# Fitting a nanobody to a strand edge of ribosomal protein uS10c

An exposed strand beside a helix sets a binder a mixed chemical problem: backbone groups need hydrogen-bond partners, nonpolar side chains need cover, and charged ones need either water or a counter-charge. Small ribosomal subunit protein uS10c presents such a site, and the binder here is a nanobody (VHH).

Target sequence: MKIRLQIKAYDYRLMNQVCDKICSIVTLTNANLKGPVPLPTRRKIYCVLRSPHVNKDAREHFEIKTYKRLIDIQNSSLQTIDSLKQLNLPAGIDLCVNFI

Starting nanobody: QVQLQESGGGLVQPGGSLRLSCAASGLTDRIEVEGWFRQAPGKEREFVAMIVVRYGTTDYADSVKGRFTISRDNGKNTVYLQMDSLKPEDTAVYYCAAIYNAGPTNSISNFGSSWGQGTQVTVSS

All structures and binding effects here are model predictions, and experiments might show otherwise. Residues are numbered sequentially along each chain, not by an antibody scheme. Substitutions are always in the binder, and each variant is built on, and compared with, the best design so far.

## Variant 1

Problem: Tyr55 in CDR2 rests against target Ile100. Ile108 in CDR3 sits among target Leu84, Lys85, Leu95 and Val97, pairing its backbone with Leu95. Explain what Y55V and I108Q do to binding.

Solution: They greatly impair predicted binding, and no reliable complex emerges. Glutamine's polar amide may be costly to bury there, though Y55V could also contribute.

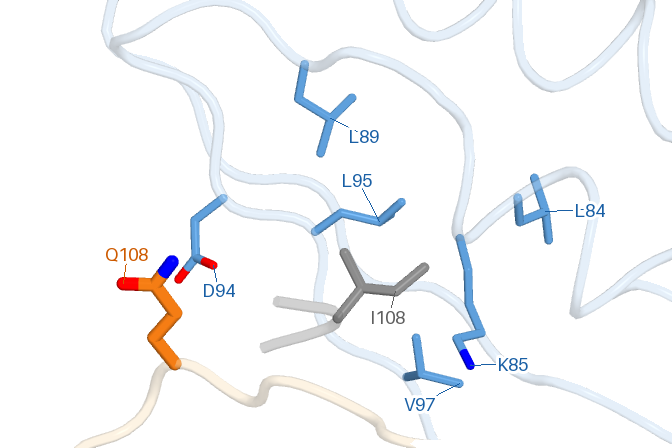
I108Q laid onto the earlier pose, with the old side chain gray, the new one orange, and target residues including Leu84, Leu95 and Val97 blue. Throughout, dashed lines are the polar contacts of just the one model drawn; the text goes by what most predictions agree on, which may be fewer bonds.

## Variant 2

Problem: Glu32 in CDR1 touches target Phe99, Tyr55 meets target Ile100, and Phe111 in CDR3 covers target Val97 and Phe99. State how E32D, Y55N and F111Y alter the interaction.

Solution: The modelled interaction is diminished. Asp32 keeps its contact, Asn55 loses its partner, and Tyr111 keeps target Phe99 but trades Val97 for a backbone hydrogen bond with Lys85. Binder Ala97 and Ser113 newly reach target Leu78 and Asp82, respectively. Lost nonpolar contact may outweigh these gains.

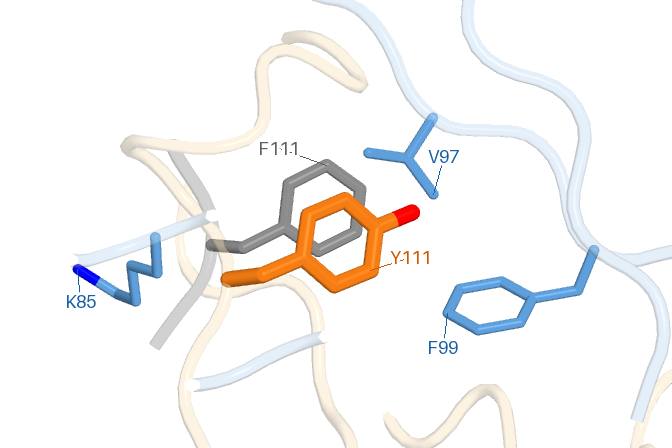
F111Y beside target Lys85, Val97 and Phe99.

## Variant 3

Problem: Val52 in CDR2 contacts target Phe99. Asn106 in CDR3 lies against target Cys96 and hydrogen-bonds to Asn98 and the backbone of Val97. Is complex formation favoured or disfavoured by V52P and N106I?

Solution: Strongly disfavoured in the prediction, which finds no dependable binding position. Isoleucine cannot make side-chain hydrogen bonds, and proline may distort CDR2; either could be responsible.

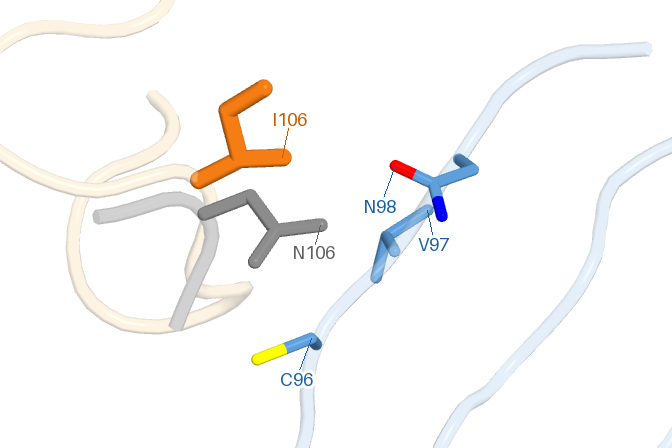
N106I beside target Cys96, Val97 and Asn98.

## Variant 4

Problem: Glu32 and Val52 both touch target Phe99, while Asn106 bonds to the target strand. Explain what E32N, V52A and N106D do to binding.

Solution: They impair predicted binding. Asn32 still meets target Phe99, but Ala52 merely grazes target Ile100, and Asp106 retains only its backbone pairing with target Val97. Aspartate lacks asparagine's hydrogen-bond donor, which may matter alongside the lost valine contact.

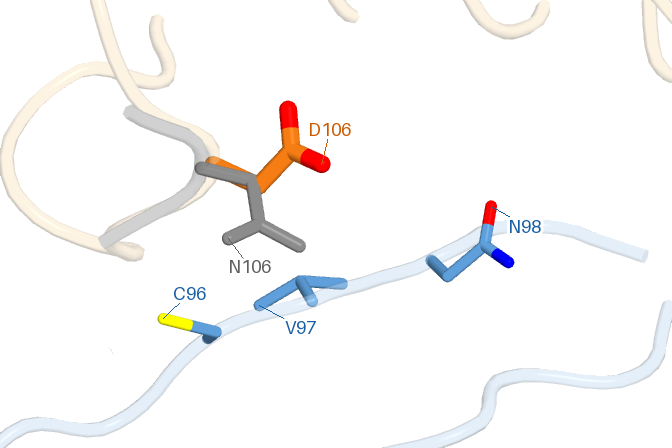
N106D with target Cys96, Val97 and Asn98.

## Variant 5

Problem: Thr57 in CDR2 brushes target Ile100, and Ser113 in CDR3 has no lasting partner. State how T57D and S113T alter the interaction.

Solution: The computed interaction is diminished. Asp57 still brushes target Ile100, and Thr113 gains a hydrogen bond to target Asp82, so the contacts do not explain the decline.

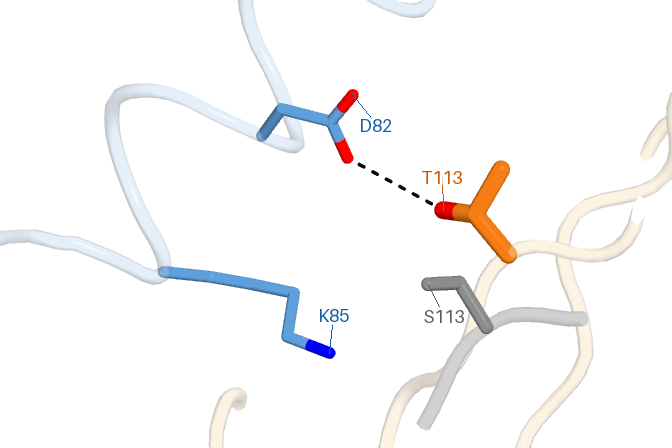
S113T near target Asp82 and Lys85.

## Variant 6

Problem: Ser107 in CDR3 hydrogen-bonds to target Asp94, while Ser113 is unengaged. Is complex formation favoured or disfavoured by S107T and S113R?

Solution: Neither; predicted formation is about the same, and the starting design stays. Thr107 loses the hydrogen bond, while Arg113 touches target Leu78 and forms a salt bridge with Asp82. Loss and gain may cancel.

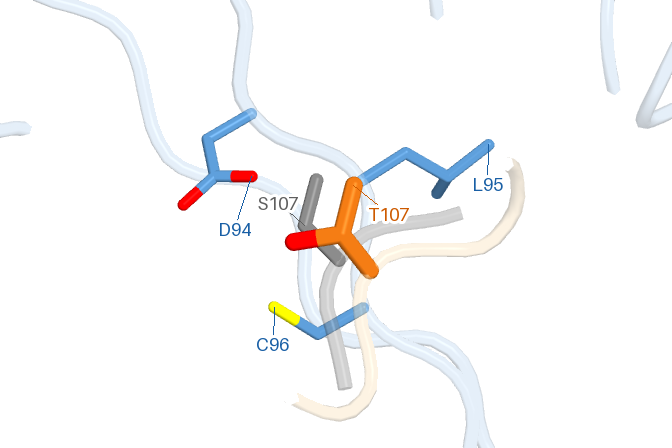
S107T beside target Asp94, Leu95 and Cys96.

## Variant 7

Problem: Val52 and Phe111 both lean on target Phe99, and Phe111 also covers target Val97. Explain what V52I and F111P do to binding.

Solution: They severely impair predicted binding, leaving no trustworthy complex. Proline removes an aromatic ring and constrains the backbone, a plausible cause, although the larger Ile52 could also crowd the interface.

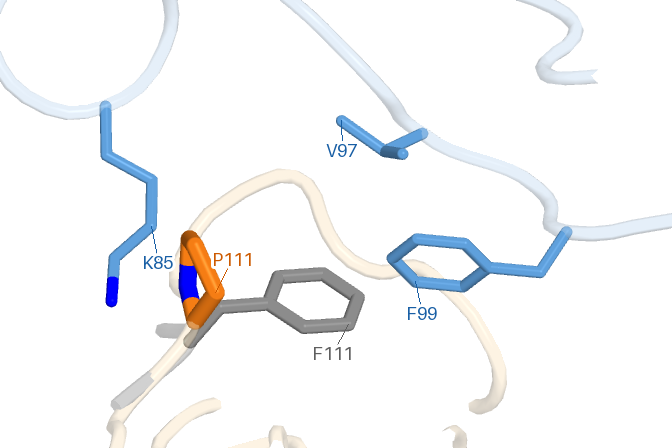
F111P laid onto the earlier pose, with target Lys85, Val97 and Phe99.

## Variant 8

Problem: Tyr55 meets target Ile100, Ile99 in CDR3 touches target Leu78, Ile81 and Phe99, and Ile108 lies between the target's helix and strand. State how Y55I, I99T and I108E alter the interaction.

Solution: The modelled interaction is greatly diminished, with no convincing bound arrangement. Placing a hydroxyl and a charge against nonpolar surfaces is probably costly, but the individual effects cannot be separated.

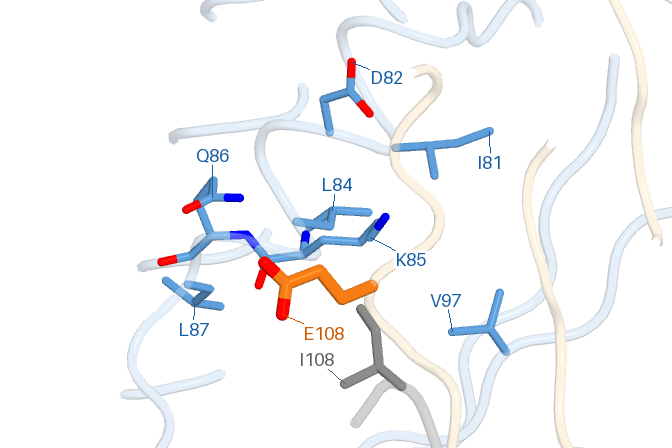
I108E laid onto the earlier pose, near target Ile81, Leu84, Lys85 and Val97.

## Variant 9

Problem: Ser107 hydrogen-bonds to Asp94 on the target strand, and Ser113 makes no persistent contact. Is complex formation favoured or disfavoured by S107R and S113F?

Solution: Strongly favoured in the prediction, and both substitutions are carried forward. Arg107 lies against target Asp94 and forms a salt bridge with it, while Phe113 covers Ile81 and Asp82 on the target helix. Framework Trp115 now reaches target Leu78, though binder Ile99 leaves target Ile81. Charge pairing and broader helix coverage may both help.

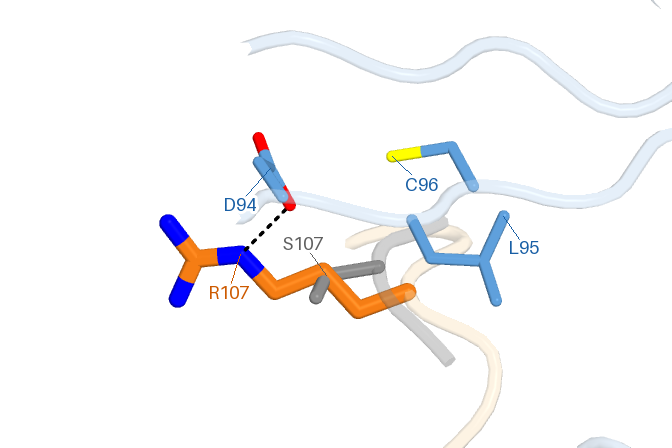
S107R beside target Asp94, Leu95 and Cys96.

## Variant 10

Problem: Asp59 in CDR2 hydrogen-bonds to the backbone of target Met1, Ile108 occupies the pocket between helix and strand, and Phe113 covers target Ile81 and Asp82. Explain what D59I, I108Y and F113Y do to binding.

Solution: They greatly impair predicted binding, and the nanobody cannot be placed reliably. Tyr108 may be too bulky, but removing Asp59's carboxylate or adding a hydroxyl at 113 could also hurt.

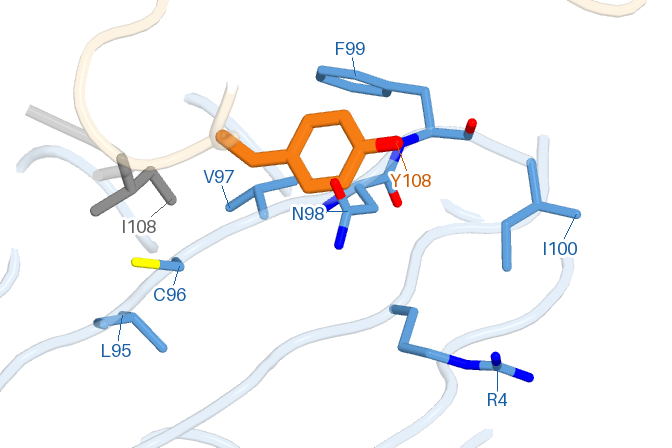
I108Y laid onto the earlier pose, with target Arg4 and Leu95 through Ile100.

## Variant 11

Problem: Glu32 touches target Phe99, Asp59 bonds to target Met1, and binder Ile99 contacts target Leu78 and Phe99. State how E32R, D59F and I99F alter the interaction.

Solution: The computed interaction is sharply diminished, without a credible complex. Each new side chain is larger than the old, so crowding is a reasonable guess.

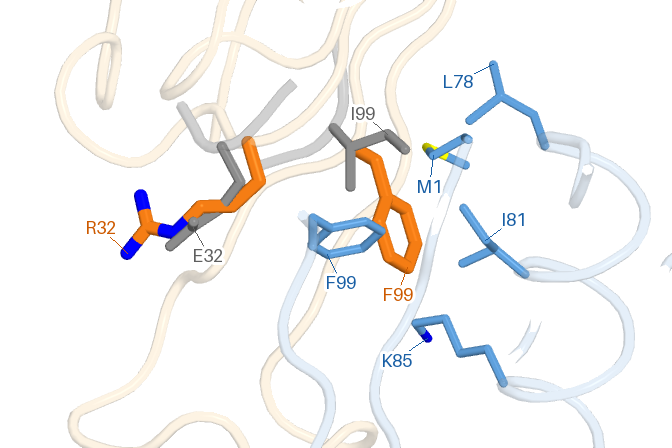
I99F and E32R near target Met1, Leu78, Ile81 and Phe99.

## Variant 12

Problem: Asp29 in CDR1 has no stable target partner, whereas Ile108 contacts target Leu84, Lys85, Leu95 and Val97. Is complex formation favoured or disfavoured by D29L and I108V?

Solution: Neither; predicted formation is essentially unaffected, and the variant is set aside. Leu29 remains unengaged, and Val108 preserves isoleucine's contacts and backbone pairing. The pocket appears to accept a slightly smaller branched hydrocarbon.

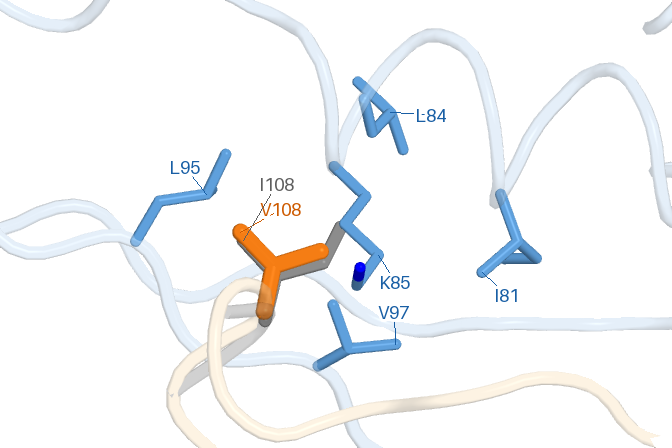
I108V among target Ile81, Leu84, Lys85, Leu95 and Val97.

## Variant 13

Problem: Glu32 and Tyr55 touch target Phe99 and Ile100, respectively, and Asn106 bonds to target Val97 and Asn98. Explain what E32G, Y55S and N106F do to binding.

Solution: They severely impair predicted binding, and no clear binding position remains. Phenylalanine cannot replace the amide's hydrogen bonds, and the smaller residues at 32 and 55 probably cover less of the target.

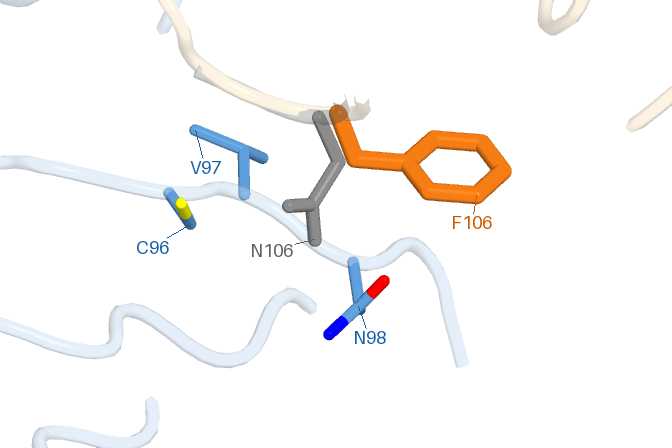
N106F beside target Cys96, Val97 and Asn98.

## Variant 14

Problem: Binder Ile99 contacts target Leu78 and Phe99, Arg107 pairs with target Asp94, and Phe113 covers target Ile81 and Asp82. State how I99L, R107P and F113Y alter the interaction.

Solution: The modelled interaction is greatly diminished, and the bound arrangement is uncertain. Proline cannot form the salt bridge and may bend the segment that pairs with the target strand; the other substitutions may add to the damage.

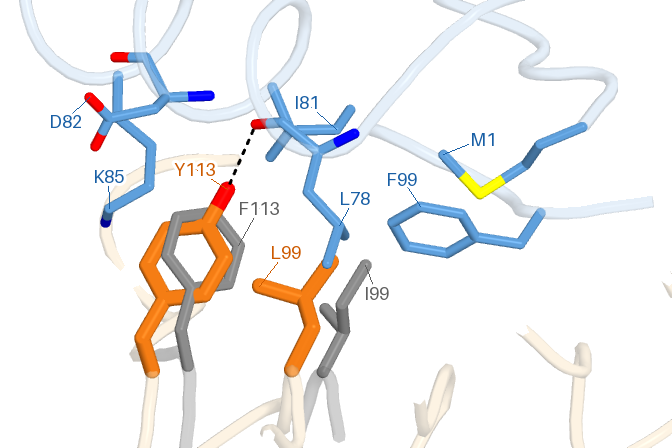
F113Y and I99L near target Leu78, Ile81, Asp82 and Phe99.

## Variant 15

Problem: Asp29 makes no lasting target contact, and Tyr55 rests on target Ile100. Is complex formation favoured or disfavoured by D29L and Y55R?

Solution: Neither; predicted formation is about the same, so these are not kept. Leu29 finds no partner, Arg55 still rests on target Ile100, and binder Asn106 slips off target Cys96. Arginine's long chain may stand in for the ring.

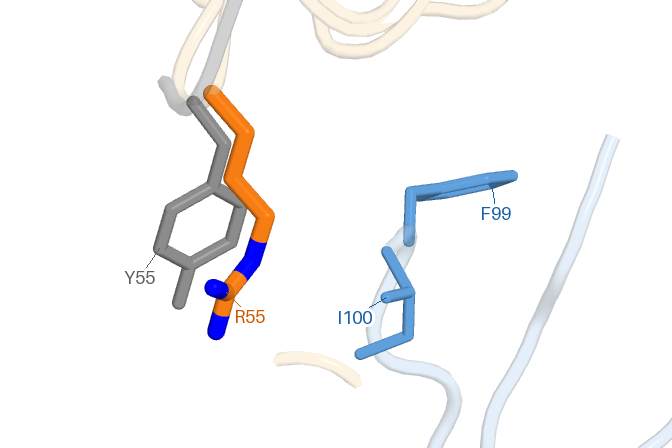
Y55R beside target Phe99 and Ile100.

## Variant 16

Problem: Arg54 in CDR2 and Gly112 in CDR3 lack persistent target contacts, while Ile108 fills the pocket beside target Leu95. Explain what R54K, I108V and G112E do to binding.

Solution: They enhance predicted binding, and all are carried forward. Lys54 is unengaged, Val108 keeps the pocket contacts, and Glu112 forms a salt bridge with target Lys85. Since variant 12 carried I108V with little effect, the bridge is a plausible explanation, but no variant isolates it.

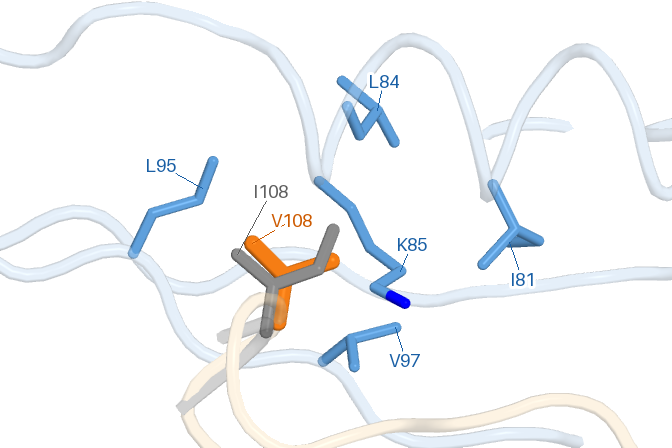
I108V with target Ile81, Leu84, Lys85, Leu95 and Val97.

## Variant 17

Problem: Tyr55 meets target Ile100, binder Ile99 touches target Leu78 and Phe99, and Val108 contacts target Leu84, Lys85, Leu95 and Val97. State how Y55S, I99L and V108T alter the interaction.

Solution: The computed interaction is greatly diminished. Thr108 holds the target strand but loses the helix's Leu84 and Lys85, and Ser55 only skims target Ile100. Leu99 swaps target Leu78 for Ile81, binder Phe113 does the reverse, and binder Val52 leaves target Phe99 and Ile100 for Met1. Threonine resembles valine in shape, so polarity may matter, though the rearrangement obscures each substitution's share.

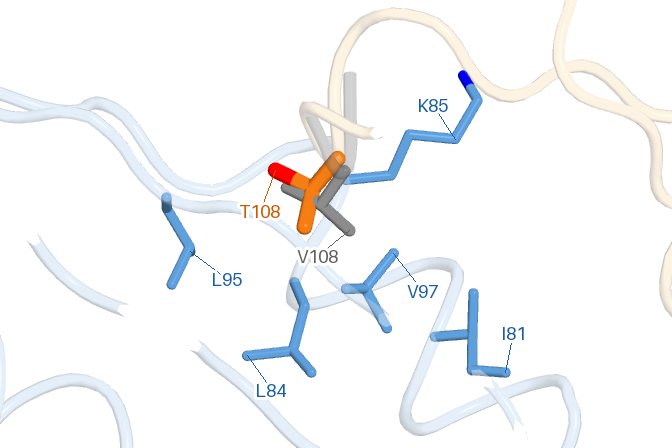
V108T among target Ile81, Leu84, Lys85, Leu95 and Val97.

## Variant 18

Problem: Val33 in CDR1 touches target Met1 and Phe99, and Val108 sits between the target's helix and strand. Is complex formation favoured or disfavoured by V33H and V108T?

Solution: Strongly disfavoured in the prediction, with no reliable complex. Both substitutions bring polar groups to nonpolar contacts, where shedding water probably goes unrewarded.

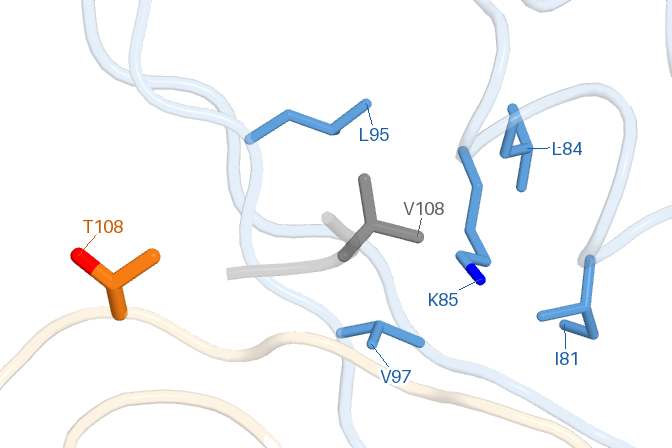
V108T laid onto the earlier pose, near target Leu84, Lys85, Leu95 and Val97.

## What the target wants from a binder

The best design overall is variant 16, which carries R54K, S107R, I108V, G112E and S113F. It is predicted to bind far better than the start, with a confidently modelled interface.

Final nanobody: QVQLQESGGGLVQPGGSLRLSCAASGLTDRIEVEGWFRQAPGKEREFVAMIVVKYGTTDYADSVKGRFTISRDNGKNTVYLQMDSLKPEDTAVYYCAAIYNAGPTNRVSNFEFSWGQGTQVTVSS

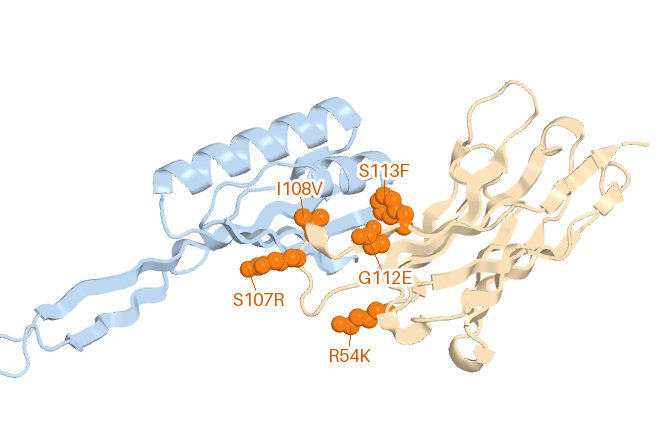
The final complex, with the target pale blue, the binder pale orange, and side chains that differ from the start as orange spheres.

The predictions favour a CDR3 that pairs its backbone with target Leu95 and Val97, using a hydrogen-bonding asparagine at binder position 106 and valine or isoleucine at 108. Around this core they favour complementary charges, Arg107 for target Asp94 and Glu112 for target Lys85, together with phenylalanine at 113 against the helix.

Binder Val33, Val52, Ile99 and Phe111 supply nonpolar cover for target Phe99, while framework Phe37 and Trp115 cover target Leu78. Binder position 55 appears to accept either tyrosine or arginine against target Ile100.

The predictions disfavour variants with polar or bulky residues at 108, proline at 52, 107 or 111, or replacements for binder Ile99 or Asn106. Because every variant combines substitutions, these preferences are inferences from the pattern rather than isolated effects.